# Reading a nanobody interface on LscR

The target is the protein LscR, shown here as a chain that may be only one domain of it.

Target sequence: MQTTGSHGMNEILDQLRKEFATPCPSLSAVRERYFSHLSNDRNLLRKINAGRIDLKVSRTGGSRQGHPFVYLHDLAKYLSAIVTNRAA

The binder is a 121-residue nanobody with this starting sequence: QVQLQESGGGLVQAGGSLRLSCAASGTSGRDTVWGWYRQAPGKEREFVAAILNFRLTLYADSVKGRFTISRDNAKNTVYLQMNSLKPEDTAVYYCAVFVWSESESDFKEYWGQGTQVTVSS

Predicted structure:
């Protein structure tokens, strides 16, 4: 039985809270720590918008003009899925 | 191309300990994701533990508190310390490495051959 249960996501979330000083770090801060294989924020956003990286990105003020940031619970969901959901 | 070599399996009595090792060649990136998986006879392969970017760890509920994953970057090796072993931990243990592929915009999976762990009562 394979599970991606909420317990695993909470475990990662607790570690992320210790790593970041905010529940909603900037996209740049997230990229530098967990997507350093991608050269810049534009590259990361392109892959997210294309559906290749299943990560929710939010914007300040709720608009496309706002600065992109990522809630830690959304980051935890993504990171957990890398190793627990390996079906095609 | 990544090649993985597991070692450290064997026969141990219940309550005992083993340390598994997985050495990799062909990758050294800090964004490499390492995982341990296991497959018992008649069951599907299941997740055991992972270490992401050498700092984030995740464990299956069944092993939490008993197993510890760690990484030695200098040796490009990941370890699984298994304490308080139980007969239900008996399985073939596989190391896996997930390496980002820019051309595929996804992680490529590399798997070891497996090492047998047998826990007797």
């Amino acid at each position: 039985m394979q599970t991606t249960g909420s317990h695993g996501m909470n475990e990662i979330l607790d570690q992320l809270r210790k790593e970041f000083a905010t529940p909603c770090p900037s996209l740049s801060a997230v990229r530098e720590r967990y997507f350093s294989h991608l050269s810049n924020d534009r590259n990361l956003l392109r892959k997210i918008n294309a559906g290749r990286i299943d990560l929710k990105v939010s914007r300040t003020g709720g608009s496309r003009q706002g600065h992109p940031f990522v809630y830690l619970h959304d980051l935890a969901k993504y990171l957990s899925a890398i190793v627990t959901n390996r079906a095609a | 191309q990544v090649q993985l070599q597991e070692s450290g399996g064997g026969l141990v009595q219940a309550g005992g300990s083993l340390r598994l090792s997985c050495a990799a060649s062909g990758t050294s990136g800090r964004d490499t994701v390492w995982g341990w998986y296991r497959q018992a006879p008649g069951k599907e392969r299941e997740f055991v533990a992972a270490i992401l970017n050498f700092r984030l760890t995740l464990y299956a509920d069944s092993v939490k508190g008993r197993f510890t994953i760690s990484r030695d970057n200098a040796k490009n090796t990941v370890y699984l310390q298994m304490n308080s072993l139980k007969p239900e931990d008996t399985a073939v243990y596989y190391c896996a490495v997930f390496v980002w592929s820019e051309s595929e915009s996804d992680f490529k999976e590399y798997w070891g051959q497996g090492t047998q762990v047998t826990v007797s009562s």

The site on LscR spans helical residues from H7 to E19, the stretch from R33 to K47, which includes a loop, and a helix near the chain's end bearing L79, I82, V83 and R86. Numbering is sequential along each chain and follows no antibody scheme. All structures and binding effects here are computed, and only experiments could confirm them.

## L56G and S105V

What happens with L56G in CDR2 and S105V in CDR3? Predicted affinity decreases sharply. In the starting binder, L56 rests against the target's Q15, L16 and Y34, and S105 against target R52. The new design cannot be placed reliably, so its contacts are unknown, though removing leucine's hydrophobic side chain is a plausible cause.

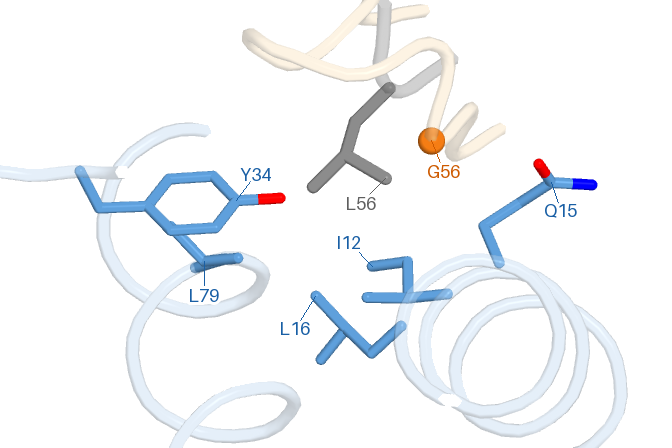
L56G near target Q15, L16 and Y34, with the old side chain gray, the new one orange and target residues blue. The close-ups each come from a single predicted structure, whose polar contacts are dashed; the discussion ignores those that don't recur across predictions.

## L56S and W100H

How does L56S fare alongside W100H in CDR3? The design ranks lower than the start. Small, polar serine only grazes the surface leucine covered. Histidine hydrogen-bonds to target H37 but loses tryptophan's contact with target K47. Salt bridges to the target's E19 and K47 also vanish, so several losses may contribute.

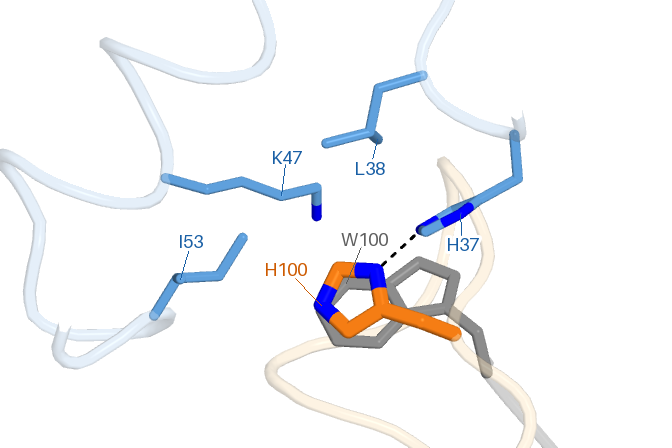
W100H beside target H37, L38, K47 and I53.

## A50I, R55Y and F107Y

What follows from A50I and R55Y in CDR2, with F107Y in CDR3? The ranking is essentially unchanged, and the start remains the reference. Tyrosine at 55 gives up a salt bridge to target E19 but also removes a positive charge near target R33. I50 and Y107 both add contact with target R86, while binder V33 loses target I82. These changes may cancel.

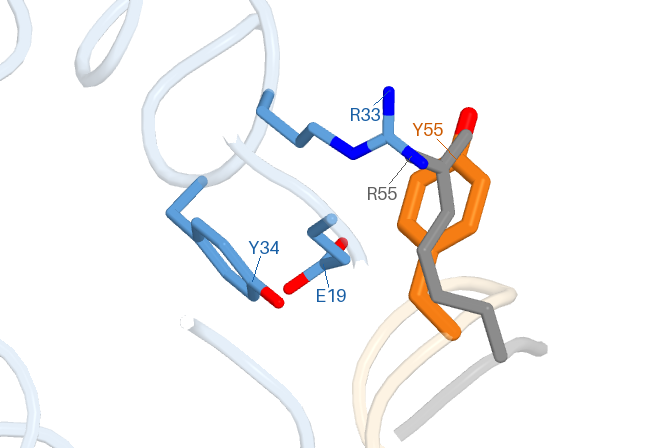
R55Y beside target E19, R33 and Y34.

## R55H, W100F and E102D

Where does a design with R55H in CDR2 and W100F and E102D in CDR3 land? It ranks higher and becomes the best design so far, carrying all three swaps forward. H55 drops both the salt bridge to target E19 and the likely repulsion from target R33. F100 keeps target H37 and trades K47 and I53 for hydrophobic I82. D102 meets target L38 instead of pairing with K47. The gain comes despite lost salt bridges, and no single swap can be credited.

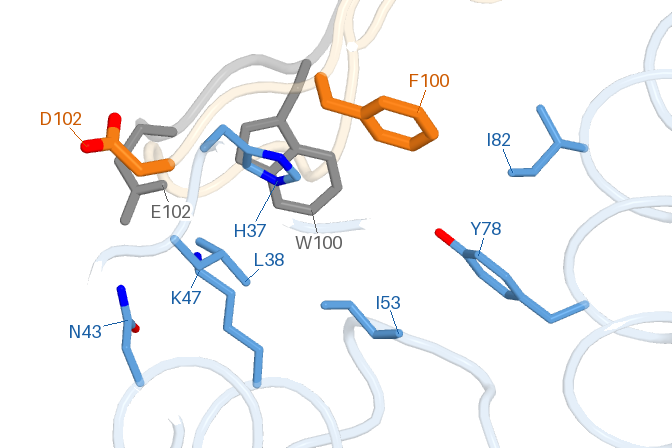
W100F and E102D among target H37, L38, K47 and I82.

## D31G, F54S and F100E

What is the effect of D31G in CDR1, F54S in CDR2 and F100E? Together they are expected to hurt. Glycine forfeits aspartate's hydrogen bonds to target S36 and the H37 backbone, a likely cost. E100 retains target H37 but leaves I82, while binder position 54 makes no lasting contact in either form.

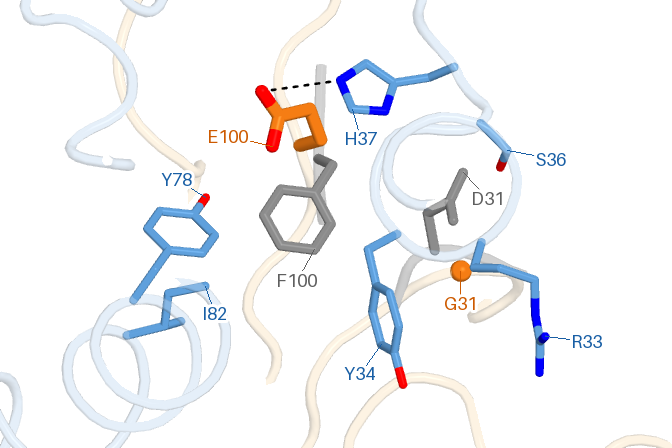
F100E and D31G near target S36, H37 and I82.

## T57L and E104Q

How do T57L in CDR2 and E104Q in CDR3 compare with the best design so far? Predicted affinity decreases. Binder position 57 keeps its backbone hydrogen bond to target Q15, and glutamine loses only glutamate's faint contact with target R52. These small differences do not explain the drop.

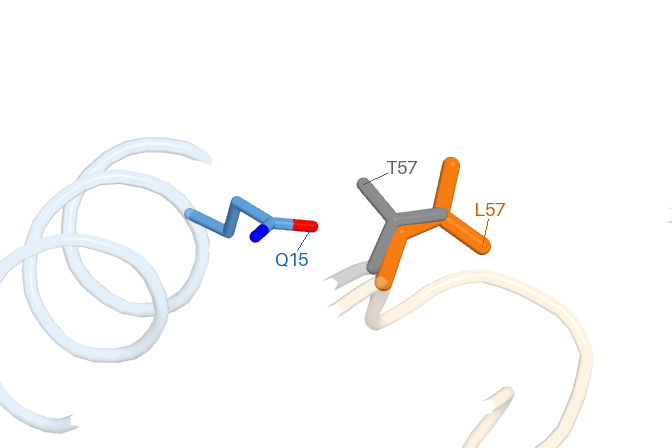
T57L beside target Q15.

## R30S and L56H

What comes of pairing R30S in CDR1 with L56H? The design ranks far lower, with no dependable model of the complex. Binder R30 had only brushed target S36, whereas L56 sat against the target's Q15, L16 and Y34. A polar ring on that partly hydrophobic patch is the likelier problem.

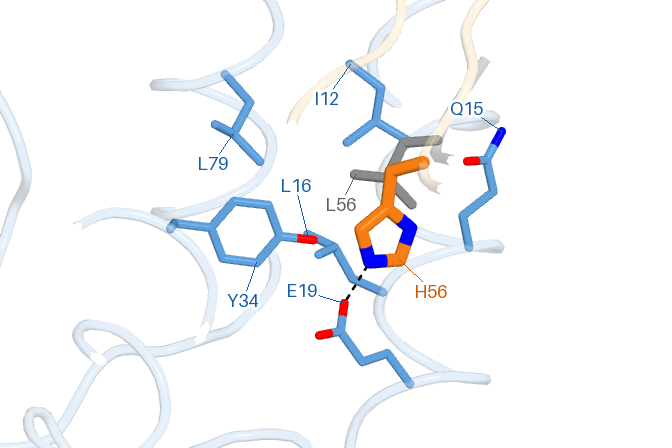
L56H near target Q15, L16 and Y34.

## L56W and E104D

How does the binder respond to L56W with E104D? This pair is expected to hurt. Tryptophan reaches the target's I12 and L79 but loses L16, and binder L52 switches from target L79 to Y34. D104 only skims target K47 and R52. The rearrangement suggests that shape matters at binder position 56, as well as hydrophobicity.

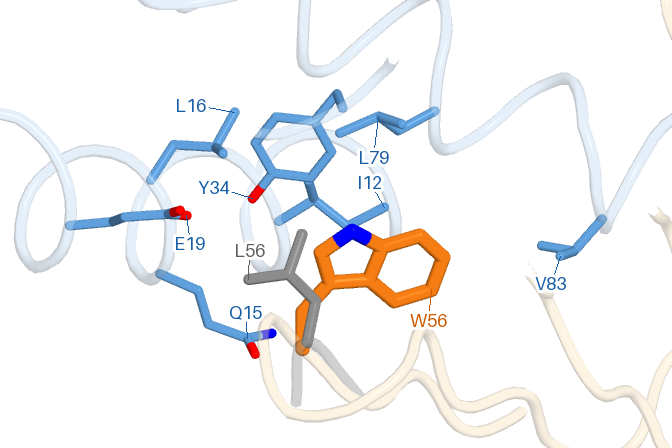
L56W among target I12, Q15, L16, Y34 and L79.

## L58D and F107W

What do L58D in CDR2 and F107W do? They rank lower than the best design so far. Leucine lay against target G8 and E11, while aspartate lies against G8 and I12. A negative charge between hydrophobic I12 and acidic E11 is probably unfavorable. W107 also exchanges target R86 for I82, so the cause may be shared.

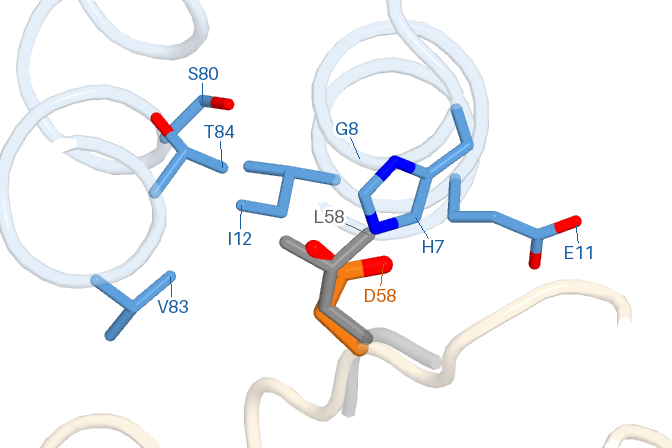
L58D near target G8, E11 and I12.

## F54D, D102H and D106T

What results from F54D in CDR2, with D102H and D106T in CDR3? Predicted affinity decreases. H102 keeps target L38 and adds a hydrogen bond to the target's H37 backbone, but T106 loses aspartate's contact with target R52. Binder position 54 still has no stable partner. The contacts offer no clear explanation, and an added hydrogen bond does not guarantee a gain.

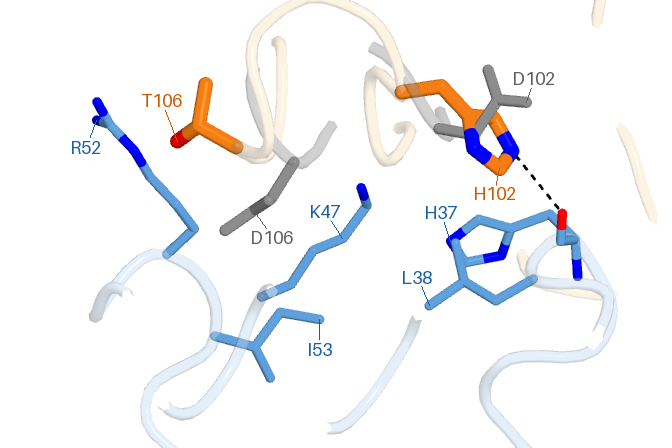
D102H and D106T near target H37, L38 and R52.

## F100Q and D106Y

How do F100Q and D106Y affect the ranking? It stays about level, and neither swap is kept. Glutamine holds target H37 but loses I82, which binder F107 picks up. Tyrosine preserves the contact with target R52. An aromatic ring therefore seems dispensable at binder position 100, at least in this pairing.

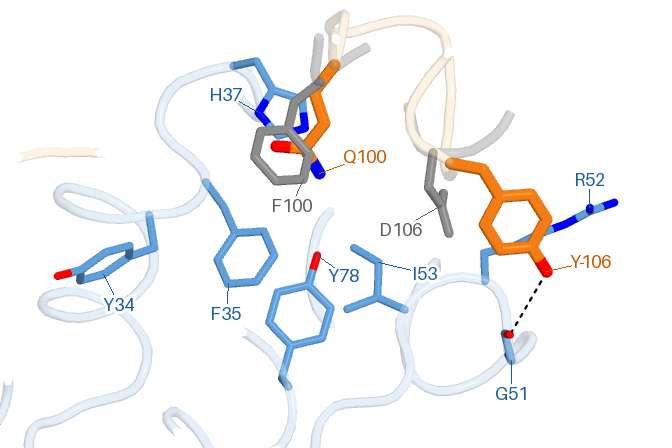
F100Q and D106Y near target H37 and R52.

## L58I and E109D

What happens when L58I joins E109D in CDR3? Predicted affinity increases, and both swaps enter the best design so far. Isoleucine shifts from target G8 and E11 to I12 and V83, a more hydrophobic setting that plausibly suits it. The shorter D109 preserves the salt bridge to target R86, and binder H55 gains contact with target E19. Either swap, or both, could be responsible.

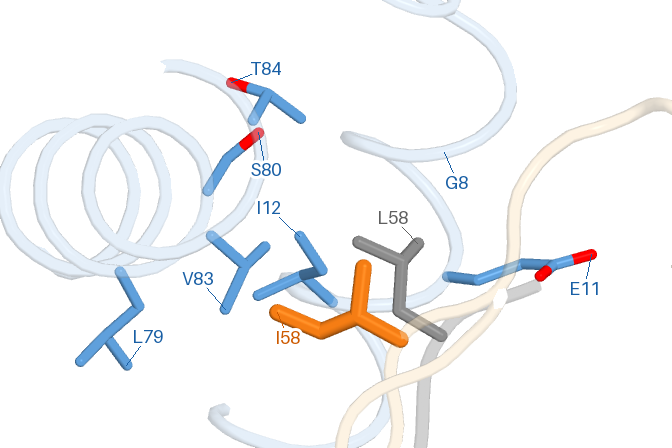
L58I among target G8, E11, I12 and V83.

## N53K and D106R

What is expected of N53K in CDR2 with D106R? Predicted affinity hardly moves, so neither is retained. Lysine stays against target Y34 but loses asparagine's hydrogen bond to the target's R33 backbone, and R106 leaves target R52. Binder F100 gains contact with target L38, K47 and I53, which may compensate.

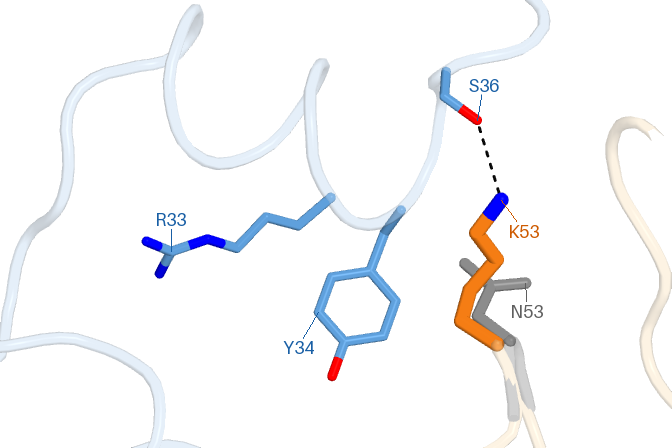
N53K beside target R33, Y34 and S36.

## A50V and D109E

How does A50V fare with D109E? The design ranks far lower. Valine touches target V83 as alanine did, but E109 loses the salt bridge to target R86, the most visible suspect. Glutamate made that bridge in the starting binder, so any problem with it probably depends on the surrounding residues.

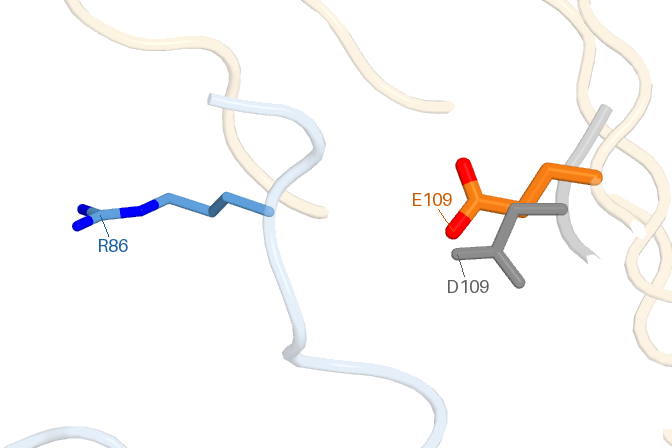
D109E beside target R86.

## S103D and F107P

What do S103D and F107P, both in CDR3, bring? They are expected to help, and both are carried into the best design so far. D103 loses a backbone hydrogen bond to target R52. Proline gives up target I82 and only grazes R86, while binder L56 regains target Y34. The swapped residues' contacts do not explain the gain, though proline might stiffen the loop in a useful shape.

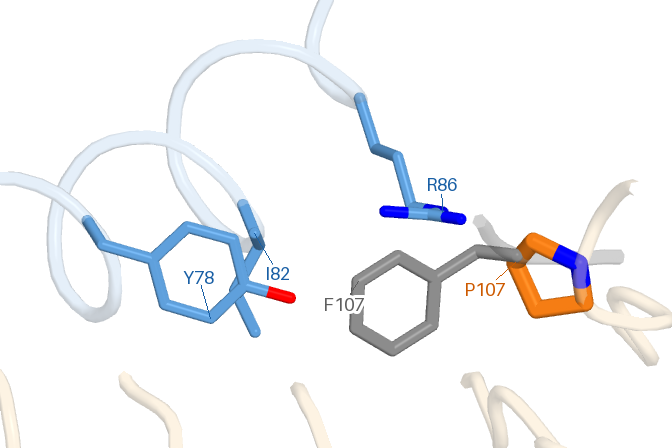
F107P near target Y78, I82 and R86.

## H55Y and L56A

What follows from the neighboring swaps H55Y and L56A? Predicted affinity decreases steeply. Tyrosine loses histidine's hydrogen bond to target E19. Alanine touches only target I12, where leucine covered Q15, L16, Y34 and L79. Y55 appeared earlier in a design that held its rank, which points toward L56A without isolating it.

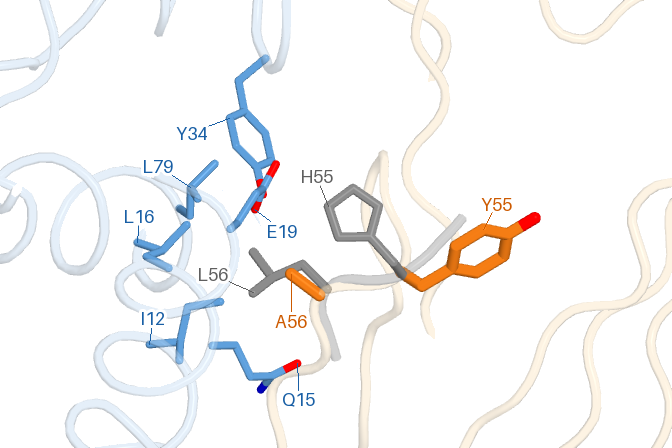
L56A and H55Y near target I12, Q15, L16, E19, Y34 and L79.

## S28T and L52I

How do S28T in CDR1 and L52I in CDR2 compare with the best design so far? The ranking is about the same, and neither is adopted. Binder position 28 has no consistent target contact before or after. Isoleucine keeps target L79 and adds Y34, suggesting that either hydrophobic side chain fits.

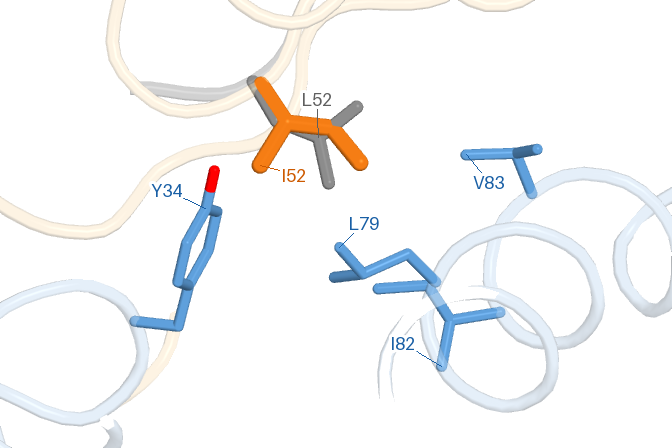
L52I among target Y34, L79, I82 and V83.

## What LscR wants from a binder

The best design overall carries R55H, L58I, W100F, E102D, S103D, F107P and E109D. It ranks far higher than the start, and its interface is predicted with confidence.

Final sequence: QVQLQESGGGLVQAGGSLRLSCAASGTSGRDTVWGWYRQAPGKEREFVAAILNFHLTIYADSVKGRFTISRDNAKNTVYLQMNSLKPEDTAVYYCAVFVFSDDESDPKDYWGQGTQVTVSS

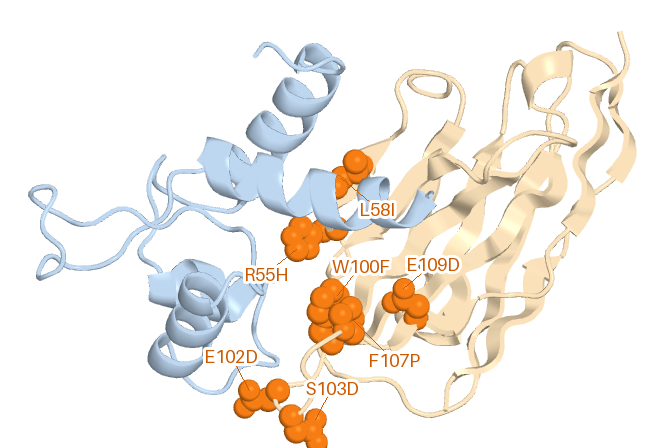
The final complex, with the target pale blue, the binder pale orange and side chains that differ from the start as orange spheres.

The predictions favor medium-sized hydrophobic side chains in CDR2: L56 against the target's Q15, L16, Y34 and L79, I58 against I12, L79 and V83, and leucine or isoleucine at binder position 52. Binder F47 and A50 also cover target V83.

Around this core, the favored design matches polar partners. Binder D31 hydrogen-bonds to target S36 and H37, H55 to target E19, T57 to target Q15 and D102 to target N43. Binder D109 forms a salt bridge with target R86, and K64 with target E11. In CDR3, F100 rests against target H37, though glutamine seems tolerated there, and D103 with P107 is favored for reasons the contacts leave open.

Above all, the predictions argue against replacing binder L56, since every design with a smaller, more polar or bulkier residue there ranks lower. They also discourage a negative charge at binder position 58, removing the D31 side chain, and losing the salt bridge to target R86. Because every swap comes with others, each of these preferences remains an inference.